Target, a bacterial anti-sigma factor antagonist: MEITCQQVSDVTLIKVQGRIDHRTATDFGNALKPHLNQCKAGEYKKFIIDLGGVDFMTSAGLRVLMTAAKACDKQKGEVAVAALRPGIKEIFRISRFDLVFRVFSTVKSALENLSPDAAANYKEV

Starting design, a 71-residue minibinder: MPELDEDIIELIAEIFKFLYDKNNGKPVEIVIRFSPPSYRPVTSIFRKKFGDKGYNFEVTYDDDKVIIKIR

The two are predicted to dock like this:
Amino acid sequence: MEITCQQVSDVTLIKVQGRIDHRTATDFGNALKPHLNQCKAGEYKKFIIDLGGVDFMTSAGLRVLMTAAKACDKQKGEVAVAALRPGIKEIFRISRFDLVFRVFSTVKSALENLSPDAAANYKEV
Amino acid sequence: MPELDEDIIELIAEIFKFLYDKNNGKPVEIVIRFSPPSYRPVTSIFRKKFGDKGYNFEVTYDDDKVIIKIR
């Protein structure tokens, strides 16, 4: 499992790759937490979690995402998820994580919704 | 989908609590879709987590879904 972070204007884009299960969930949470805690008053309140590289996720991974949503909500931030693979999208639908996160088909569409300025400056890697 | 994992059902209950608290105790309604044989664990887990603890809790069943309200 690998996490990378990219700042696009006022949006923090967090890209996750690999499997998120009971073995990696703690590492996933620890890797995600510093990026969410970089949100100081008024500066970095918009986050996109790009899950397009995630091919497997258990309830352990969903619980990490729940903790992230709570942390973001406490700081009055906005967090969205993007690029869910079909299997992960179904897990989100069944678990009702679609009520916790705004879900977008692509990173670009999430950017357009959260920050048109960020969407204009976004360059796919 | 065959059966919901009990861990997933517990997590759905956590989502209800989160949304209820975020809405300042205003009513929350969530629809969960699954096959009928799977919904018994949902009712039991939610009753134990919410009903037995004094929350105002209502469950309505349909052929392919459970509608859960916390008021």

The site was a largely helical surface of the target, where nonpolar L62, M66, I94, F97, L99 and V100 lay among charged R63, K70, D73 and R96. The starting binder laid its first helix across this surface and its first strand beside the target's R96 loop. All structures and binding outcomes here came from a predictive model, and none was measured experimentally.

## Variant 1

Three swaps were made in the binder's first helix: I to E at position 8, E to R at 14 and I to M at 15. Predicted affinity was lower than for the starting design, which remained the baseline. I15 had rested against the target's F97 and V100, while I8 and E14 only grazed the site. The variant could not be placed reliably. R14 may have been repelled by the target's nearby R63 and K70.

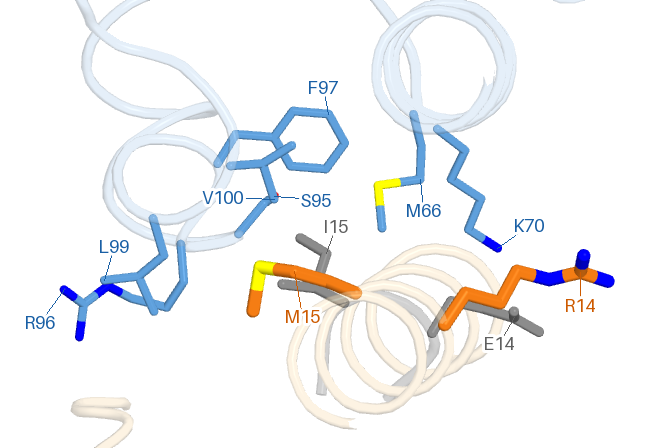
I to M at 15 and E to R at 14 near the target's M66, K70 and F97, with old side chains gray, new ones orange and target residues blue. Dashes in these pictures mark polar contacts in a single prediction; a bond that most other predictions lack is treated as absent in the text.

## Variant 2

The swaps were I to L at position 8, L to F at 11, I to L at 12 and L to K at 19. Computed binding went down, and the binding mode became uncertain. The binder's L11 had lain against the target's L62, R63 and F97, and its L19 against L99. A bulkier ring at 11 or a charge at 19 could have disturbed these largely nonpolar contacts.

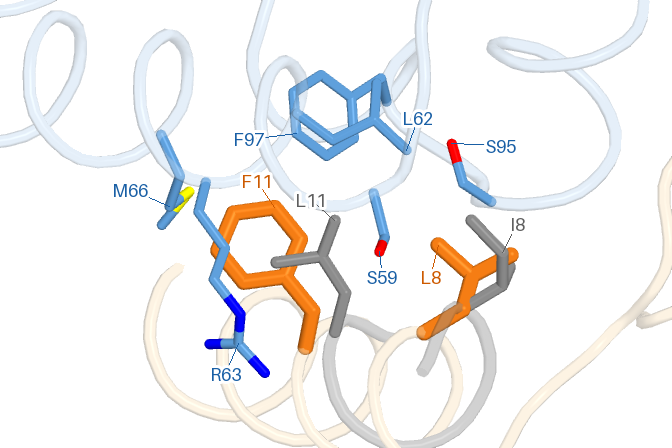
L to F at 11 and I to L at 8 near the target's L62, R63 and F97.

## Variant 3

This variant combined L to Q at position 11, E to L at 14 and K to E at 22. It was inferior by the score and had no dependable pose. The binder's K22 had formed a salt bridge with the target's D73, so glutamate there would bring like charges together. Q11 would also set a polar amide against the target's L62 and F97.

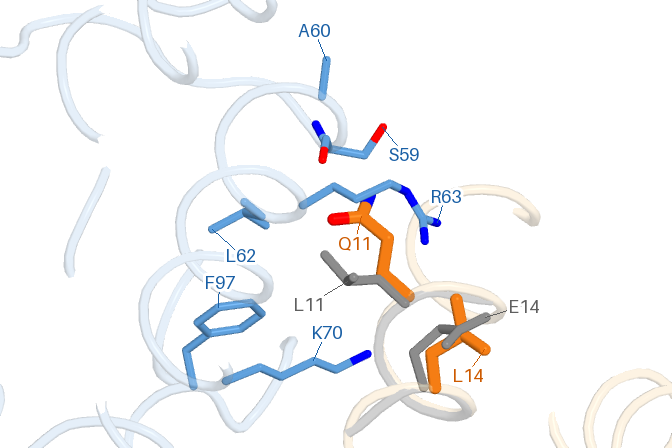
L to Q at 11 and E to L at 14, laid onto the earlier design's pose, near the target's L62, R63 and K70.

## Variant 4

With I to W at position 12, L to M at 19, K to H at 22 and I to F at 30, predicted affinity decreased. The binder's I12 had touched the target's S95, and its I30 had touched R96 and L99. The new arrangement was unresolved, but two large rings may have crowded this edge, and mostly neutral histidine would pair less well with the target's D73.

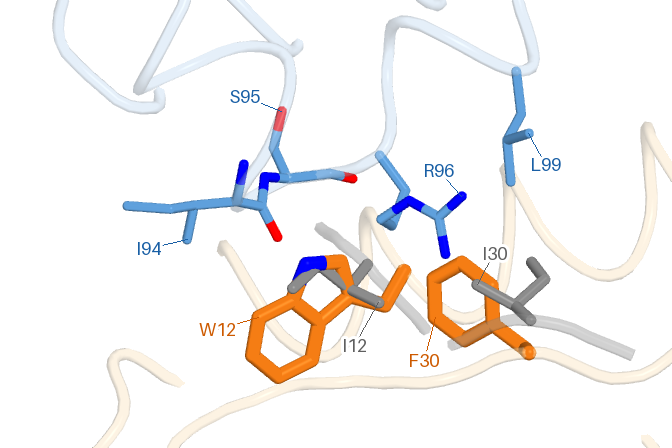
I to W at 12 and I to F at 30 beside the target's S95, R96 and L99.

## Variant 5

The swaps were I to Q at position 12, E to I at 14 and I to V at 15. Predicted affinity increased, and this variant became the baseline. The binder's Q12 kept the contact with the target's S95, reached R96 and hydrogen-bonded to the backbone of I94, which an isoleucine side chain cannot do. I14 settled against the target's M66. V15, although smaller, added the target's M66 and R96 to F97 and V100, suggesting a closer-seated helix. The binder's D7 also gained a salt bridge with the target's R63. No swap could be credited alone.

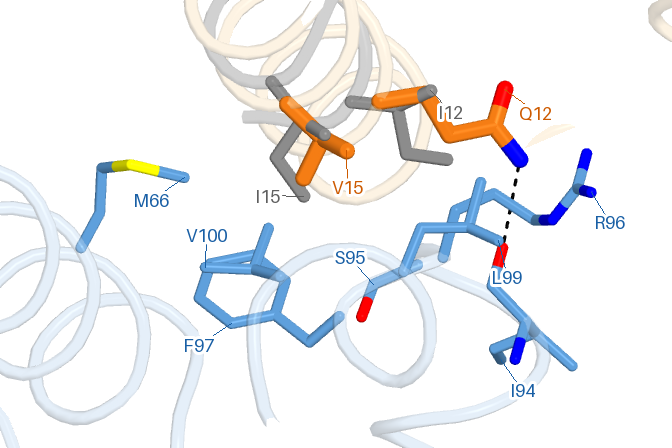
I to V at 15 and I to Q at 12 near the target's M66, I94, F97 and V100.

## Variant 6

V to F at position 15 was paired with F to L at 18. Computed binding went down sharply, leaving no trustworthy pose. The binder's V15 had been enclosed by four target residues, probably with little room for a ring. Its F18 had spanned the target's M66, A69, K70, D73 and V100, a patch that leucine might cover less fully.

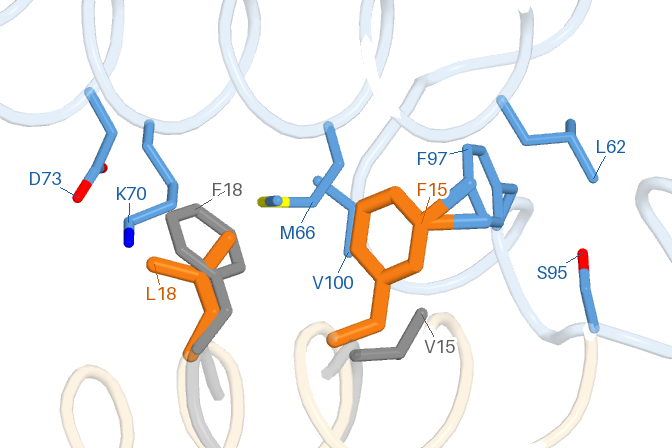
V to F at 15 and F to L at 18 near the target's M66, K70, F97 and V100.

## Variant 7

After I to A at position 14 and V to T at 15, predicted affinity was lower. The binder's A14 scarcely reached the target's M66. T15 hydrogen-bonded to the backbone of the target's S95 but lost M66 and F97. Threonine resembles valine in shape, so its hydroxyl may have been a poor trade for nonpolar packing.

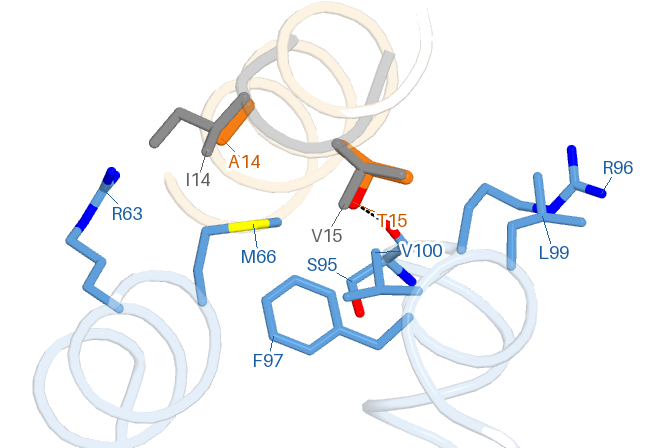
V to T at 15 and I to A at 14 near the target's M66, S95 and F97.

## Variant 8

Four swaps came together: I to D at position 14, F to A at 16, R to E at 33 and K to R at 49. The variant was superior by the score, and all four were carried forward. The binder's D14 traded packing on the target's M66 for a salt bridge with R63, while its E10 lost one to that arginine. E33, previously without a steady partner, paired with the target's R93. The binder's K49 had sat unfavorably near the target's R63, whereas R49 made no lasting contact. A16 gave up the target's R96 and L99, and the binder's V15 now reached L99. Better charge matching plausibly contributed.

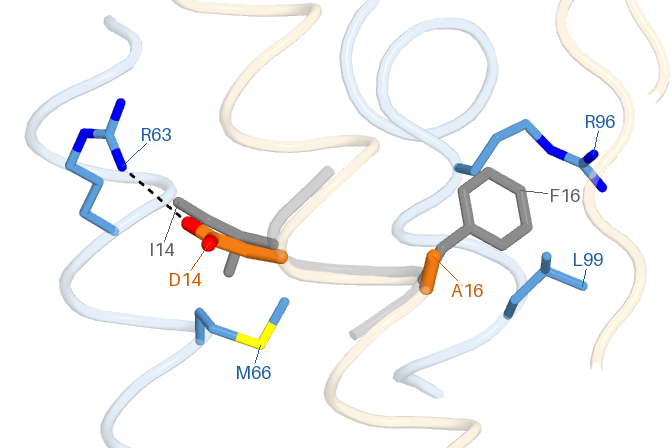
I to D at 14 and F to A at 16 near the target's R63, M66, R96 and L99.

## Variant 9

The swaps were P to I at position 2, I to E at 30, V to Q at 31 and E to W at 33. Predicted affinity decreased greatly. The binder's E30 lost the packing on the target's R96 and L99, W33 lost the salt bridge with R93, and I2 only brushed I94. Q31 kept the hydrogen bond to the target's R96, which used the binder's backbone. Losing two strand contacts together probably mattered.

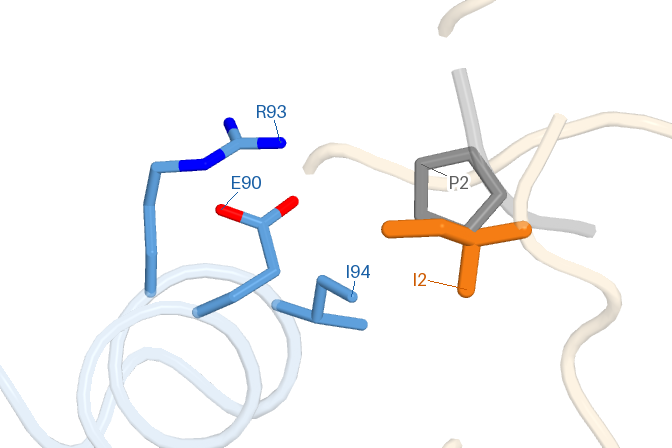
P to I at 2 near the target's E90, R93 and I94.

## Variant 10

This variant carried P to I at position 2, I to F at 8, V to Q at 31 and E to Q at 33. Computed binding went down. The binder's I2 moved onto the target's T58, L62 and I91, and F8 covered I94 and S95. However, Q31 and Q33 no longer held the target's R96 and R93, and the binder's V15 left M66. Extra packing near the N-terminus apparently did not make up for a detached strand.

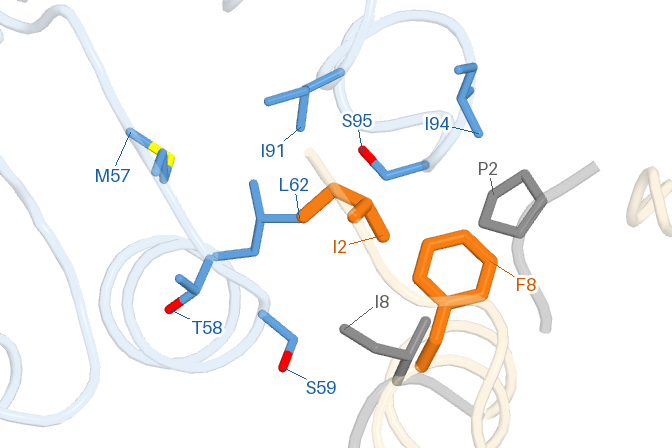
P to I at 2 and I to F at 8 near the target's L62, I91 and I94, with the old binder laid onto the new pose.

## Variant 11

D to L at position 7, V to I at 15 and V to Q at 31 gave a variant that was inferior by the score. The binder's L7 remained peripheral, and Q31 kept the backbone bond to the target's R96. I15 retained the target's F97 and V100 but lost M66, R96 and L99. As in the starting design, the extra carbon may have held the helix away.

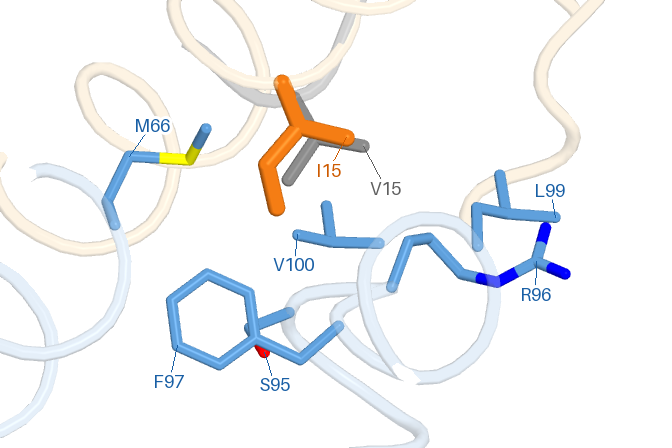
V to I at 15 among the target's M66, R96, F97, L99 and V100.

## Variant 12

The swaps were I to E at position 8, L to G at 11 and K to P at 22. Predicted affinity was far lower, and the model found no convincing placement. The binder's I8 had contacted the target's S95, L11 had covered S59, L62, R63 and F97, and K22 had paired with D73. Besides removing side-chain contacts, glycine and proline both tend to destabilize a helix.

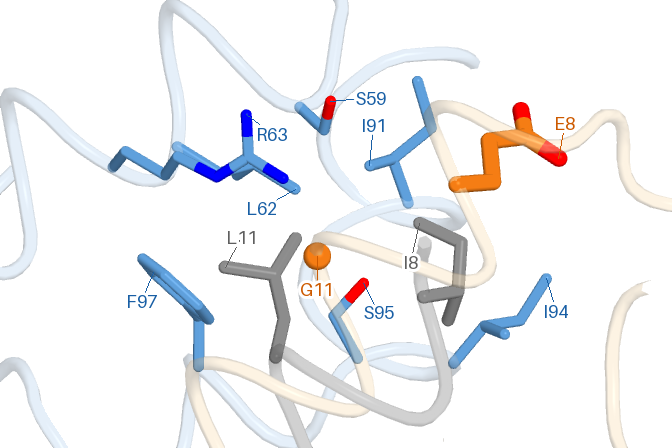
L to G at 11 and I to E at 8 near the target's L62, S95 and F97.

## Variant 13

With M to Y at position 1, D to V at 7, K to A at 22 and V to D at 31, predicted affinity decreased. The binder's Y1 and V7 contributed little contact. D31 added a salt bridge to its backbone bond with the target's R96, but A22 lost the bridge with D73. The new ion pair seemingly failed to compensate, although the swaps were not tested separately.

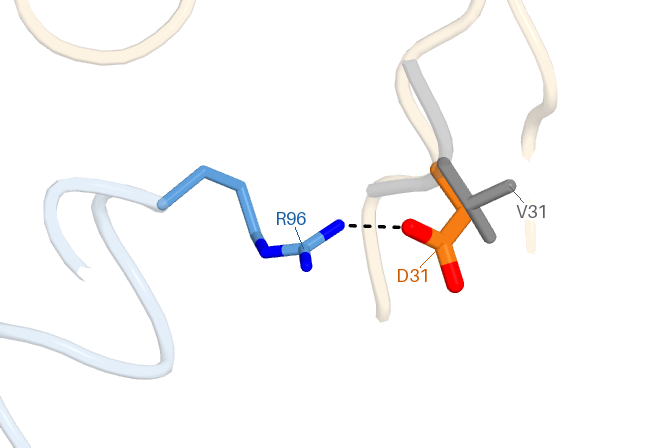
V to D at 31 beside the target's R96.

## Variant 14

The swaps were F to A at position 34, S to Q at 38 and F to A at 57. Computed binding went up, making this the new baseline. These positions, in a binder loop, the second helix and the second strand, had no steady target contact before or after. The contacts did not explain the gain.

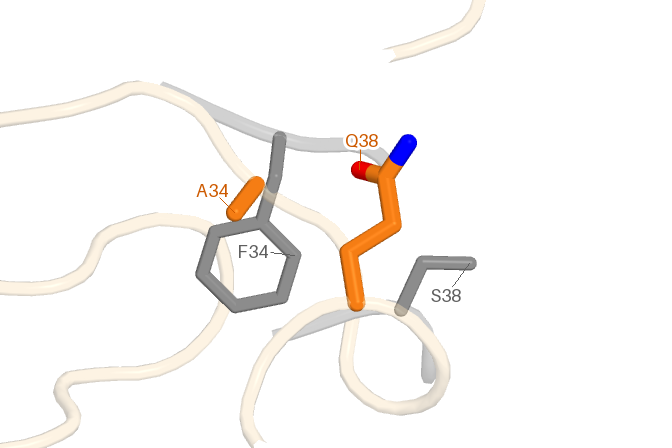
F to A at 34 and S to Q at 38, with no target residue near enough to draw.

## Variant 15

P to I at position 2, L to A at 11 and P to R at 36 left predicted affinity about the same, and the baseline stood. The binder's A11 only skimmed the target's L62, S95 and F97. I2 kept the target's I94 and exchanged E90 for nonpolar I91, while R36 stayed clear of the site. Either leucine was dispensable here or another swap offset its loss.

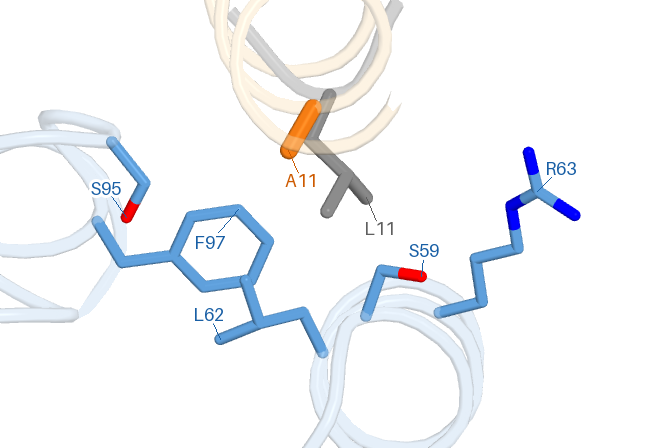
L to A at 11 near the target's L62, R63 and F97.

## Variant 16

This variant had Q to I at position 12 and E to Q at 33. Computed binding was essentially unchanged, and neither swap was kept. The binder lost its hydrogen bond to the target's I94 and its salt bridge with R93, but I12 still touched S95 and I32 gained contact with R96. Neither polar interaction therefore seemed essential in this background.

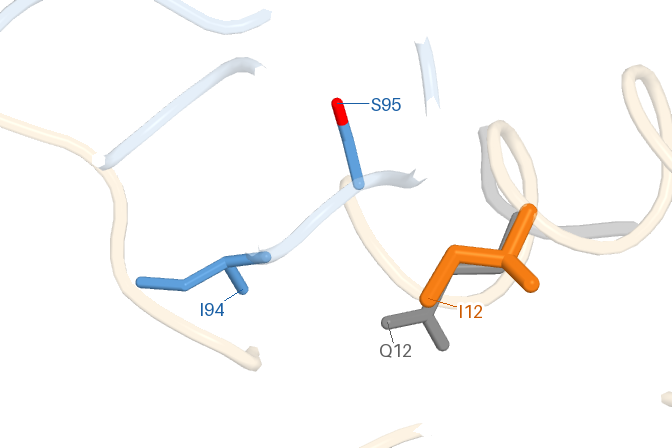
Q to I at 12 beside the target's I94 and S95.

## Variant 17

F to M at position 18 and K to N at 22 gave a variant level with the baseline by the score, and it was not adopted. The binder's M18 kept the target's A69, D73 and V100 but lost M66 and K70. N22 replaced the salt bridge to the target's D73 with a hydrogen bond, and the binder's D14 gained a bridge with K70. These polar contacts may have balanced the losses.

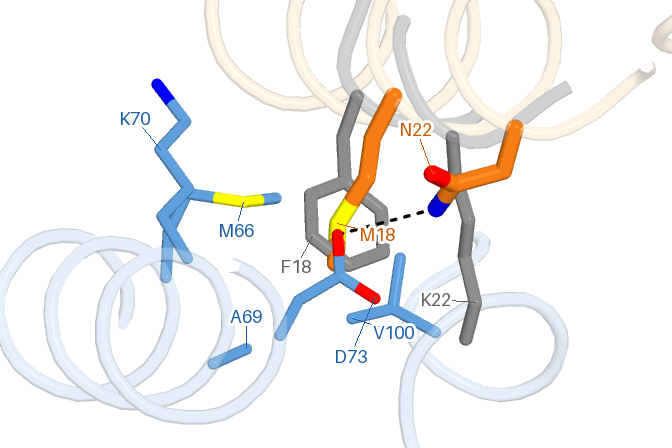
F to M at 18 and K to N at 22 near the target's A69, K70, D73 and V100.

## Variant 18

The swaps were Q to H at position 12, F to I at 18, I to L at 30 and E to D at 33. Predicted affinity decreased steeply, and no reliable pose emerged. All four positions had contacted the target, so the cause was unclear. Isoleucine at 18, like leucine earlier, may have lacked the reach of phenylalanine or methionine across the target's A69, D73 and V100.

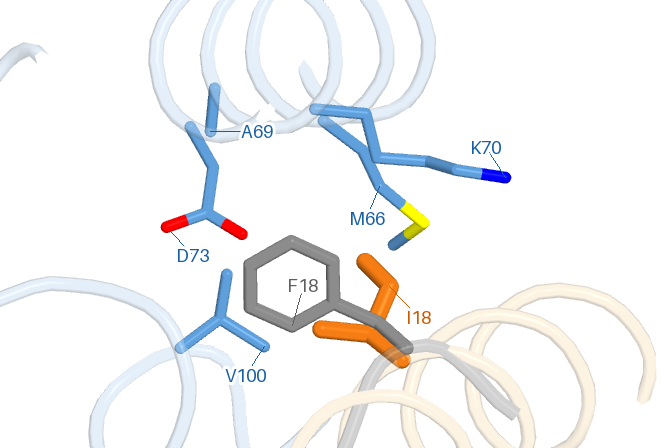
F to I at 18 near the target's M66, A69, K70, D73 and V100.

## Variant 19

After D to S at position 5 and P to S at 37, predicted affinity was higher, and both swaps were kept. Neither position, one in the binder's N-terminal loop and one in its second helix, held the target before or after. Any effect was presumably indirect, perhaps through the binder's own conformation.

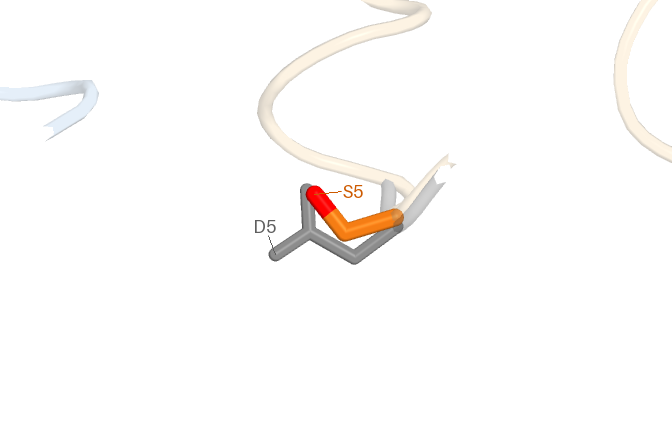
D to S at 5, with no target residue near enough to draw.

## Final design and target preferences

Variant 19 was the best overall and accumulated the swaps of variants 5, 8, 14 and 19. Its predicted affinity was far higher than that of the starting design, and its interface was modelled with confidence.

Final sequence: MPELSEDIIELQADVAKFLYDKNNGKPVEIVIEASPSQYRPVTSIFRKRFGDKGYNAEVTYDDDKVIIKIR

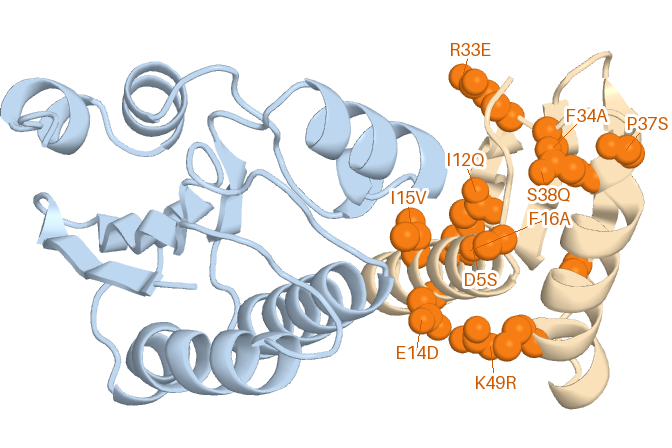
The whole final complex, with the target pale blue, the binder pale orange and side chains that differ from the start as orange spheres.

Because swaps always came in groups, preferences at single positions remained inferences. The predictions favored a nonpolar face on the binder's first helix. Position 15 suited a small hydrophobic side chain, valine, among the target's M66, R96, F97, L99 and V100. Position 18 suited phenylalanine or methionine over the target's A69, D73 and V100. The binder's I8, L11 and L19 completed this face, although alanine at 11 was tolerated in one combination. On the strand, the predictions favored I30 against the target's R96 and L99, with a backbone hydrogen bond from V31 to R96.

Around this core, they favored complementary polar groups: the binder's D14 for the target's R63, and lysine or asparagine at 22 for D73. The binder's E33 paired with the target's R93 and its Q12 with the backbone of I94, but both could be replaced at little predicted cost.

The combinations to avoid, by these predictions, included larger or polar residues at 15, leucine or isoleucine at 18, acidic residues at 8, 22 or 30, and glycine or proline within the contact helix. Added contacts did not guarantee higher predicted affinity, and two gains came from positions with no steady target contact.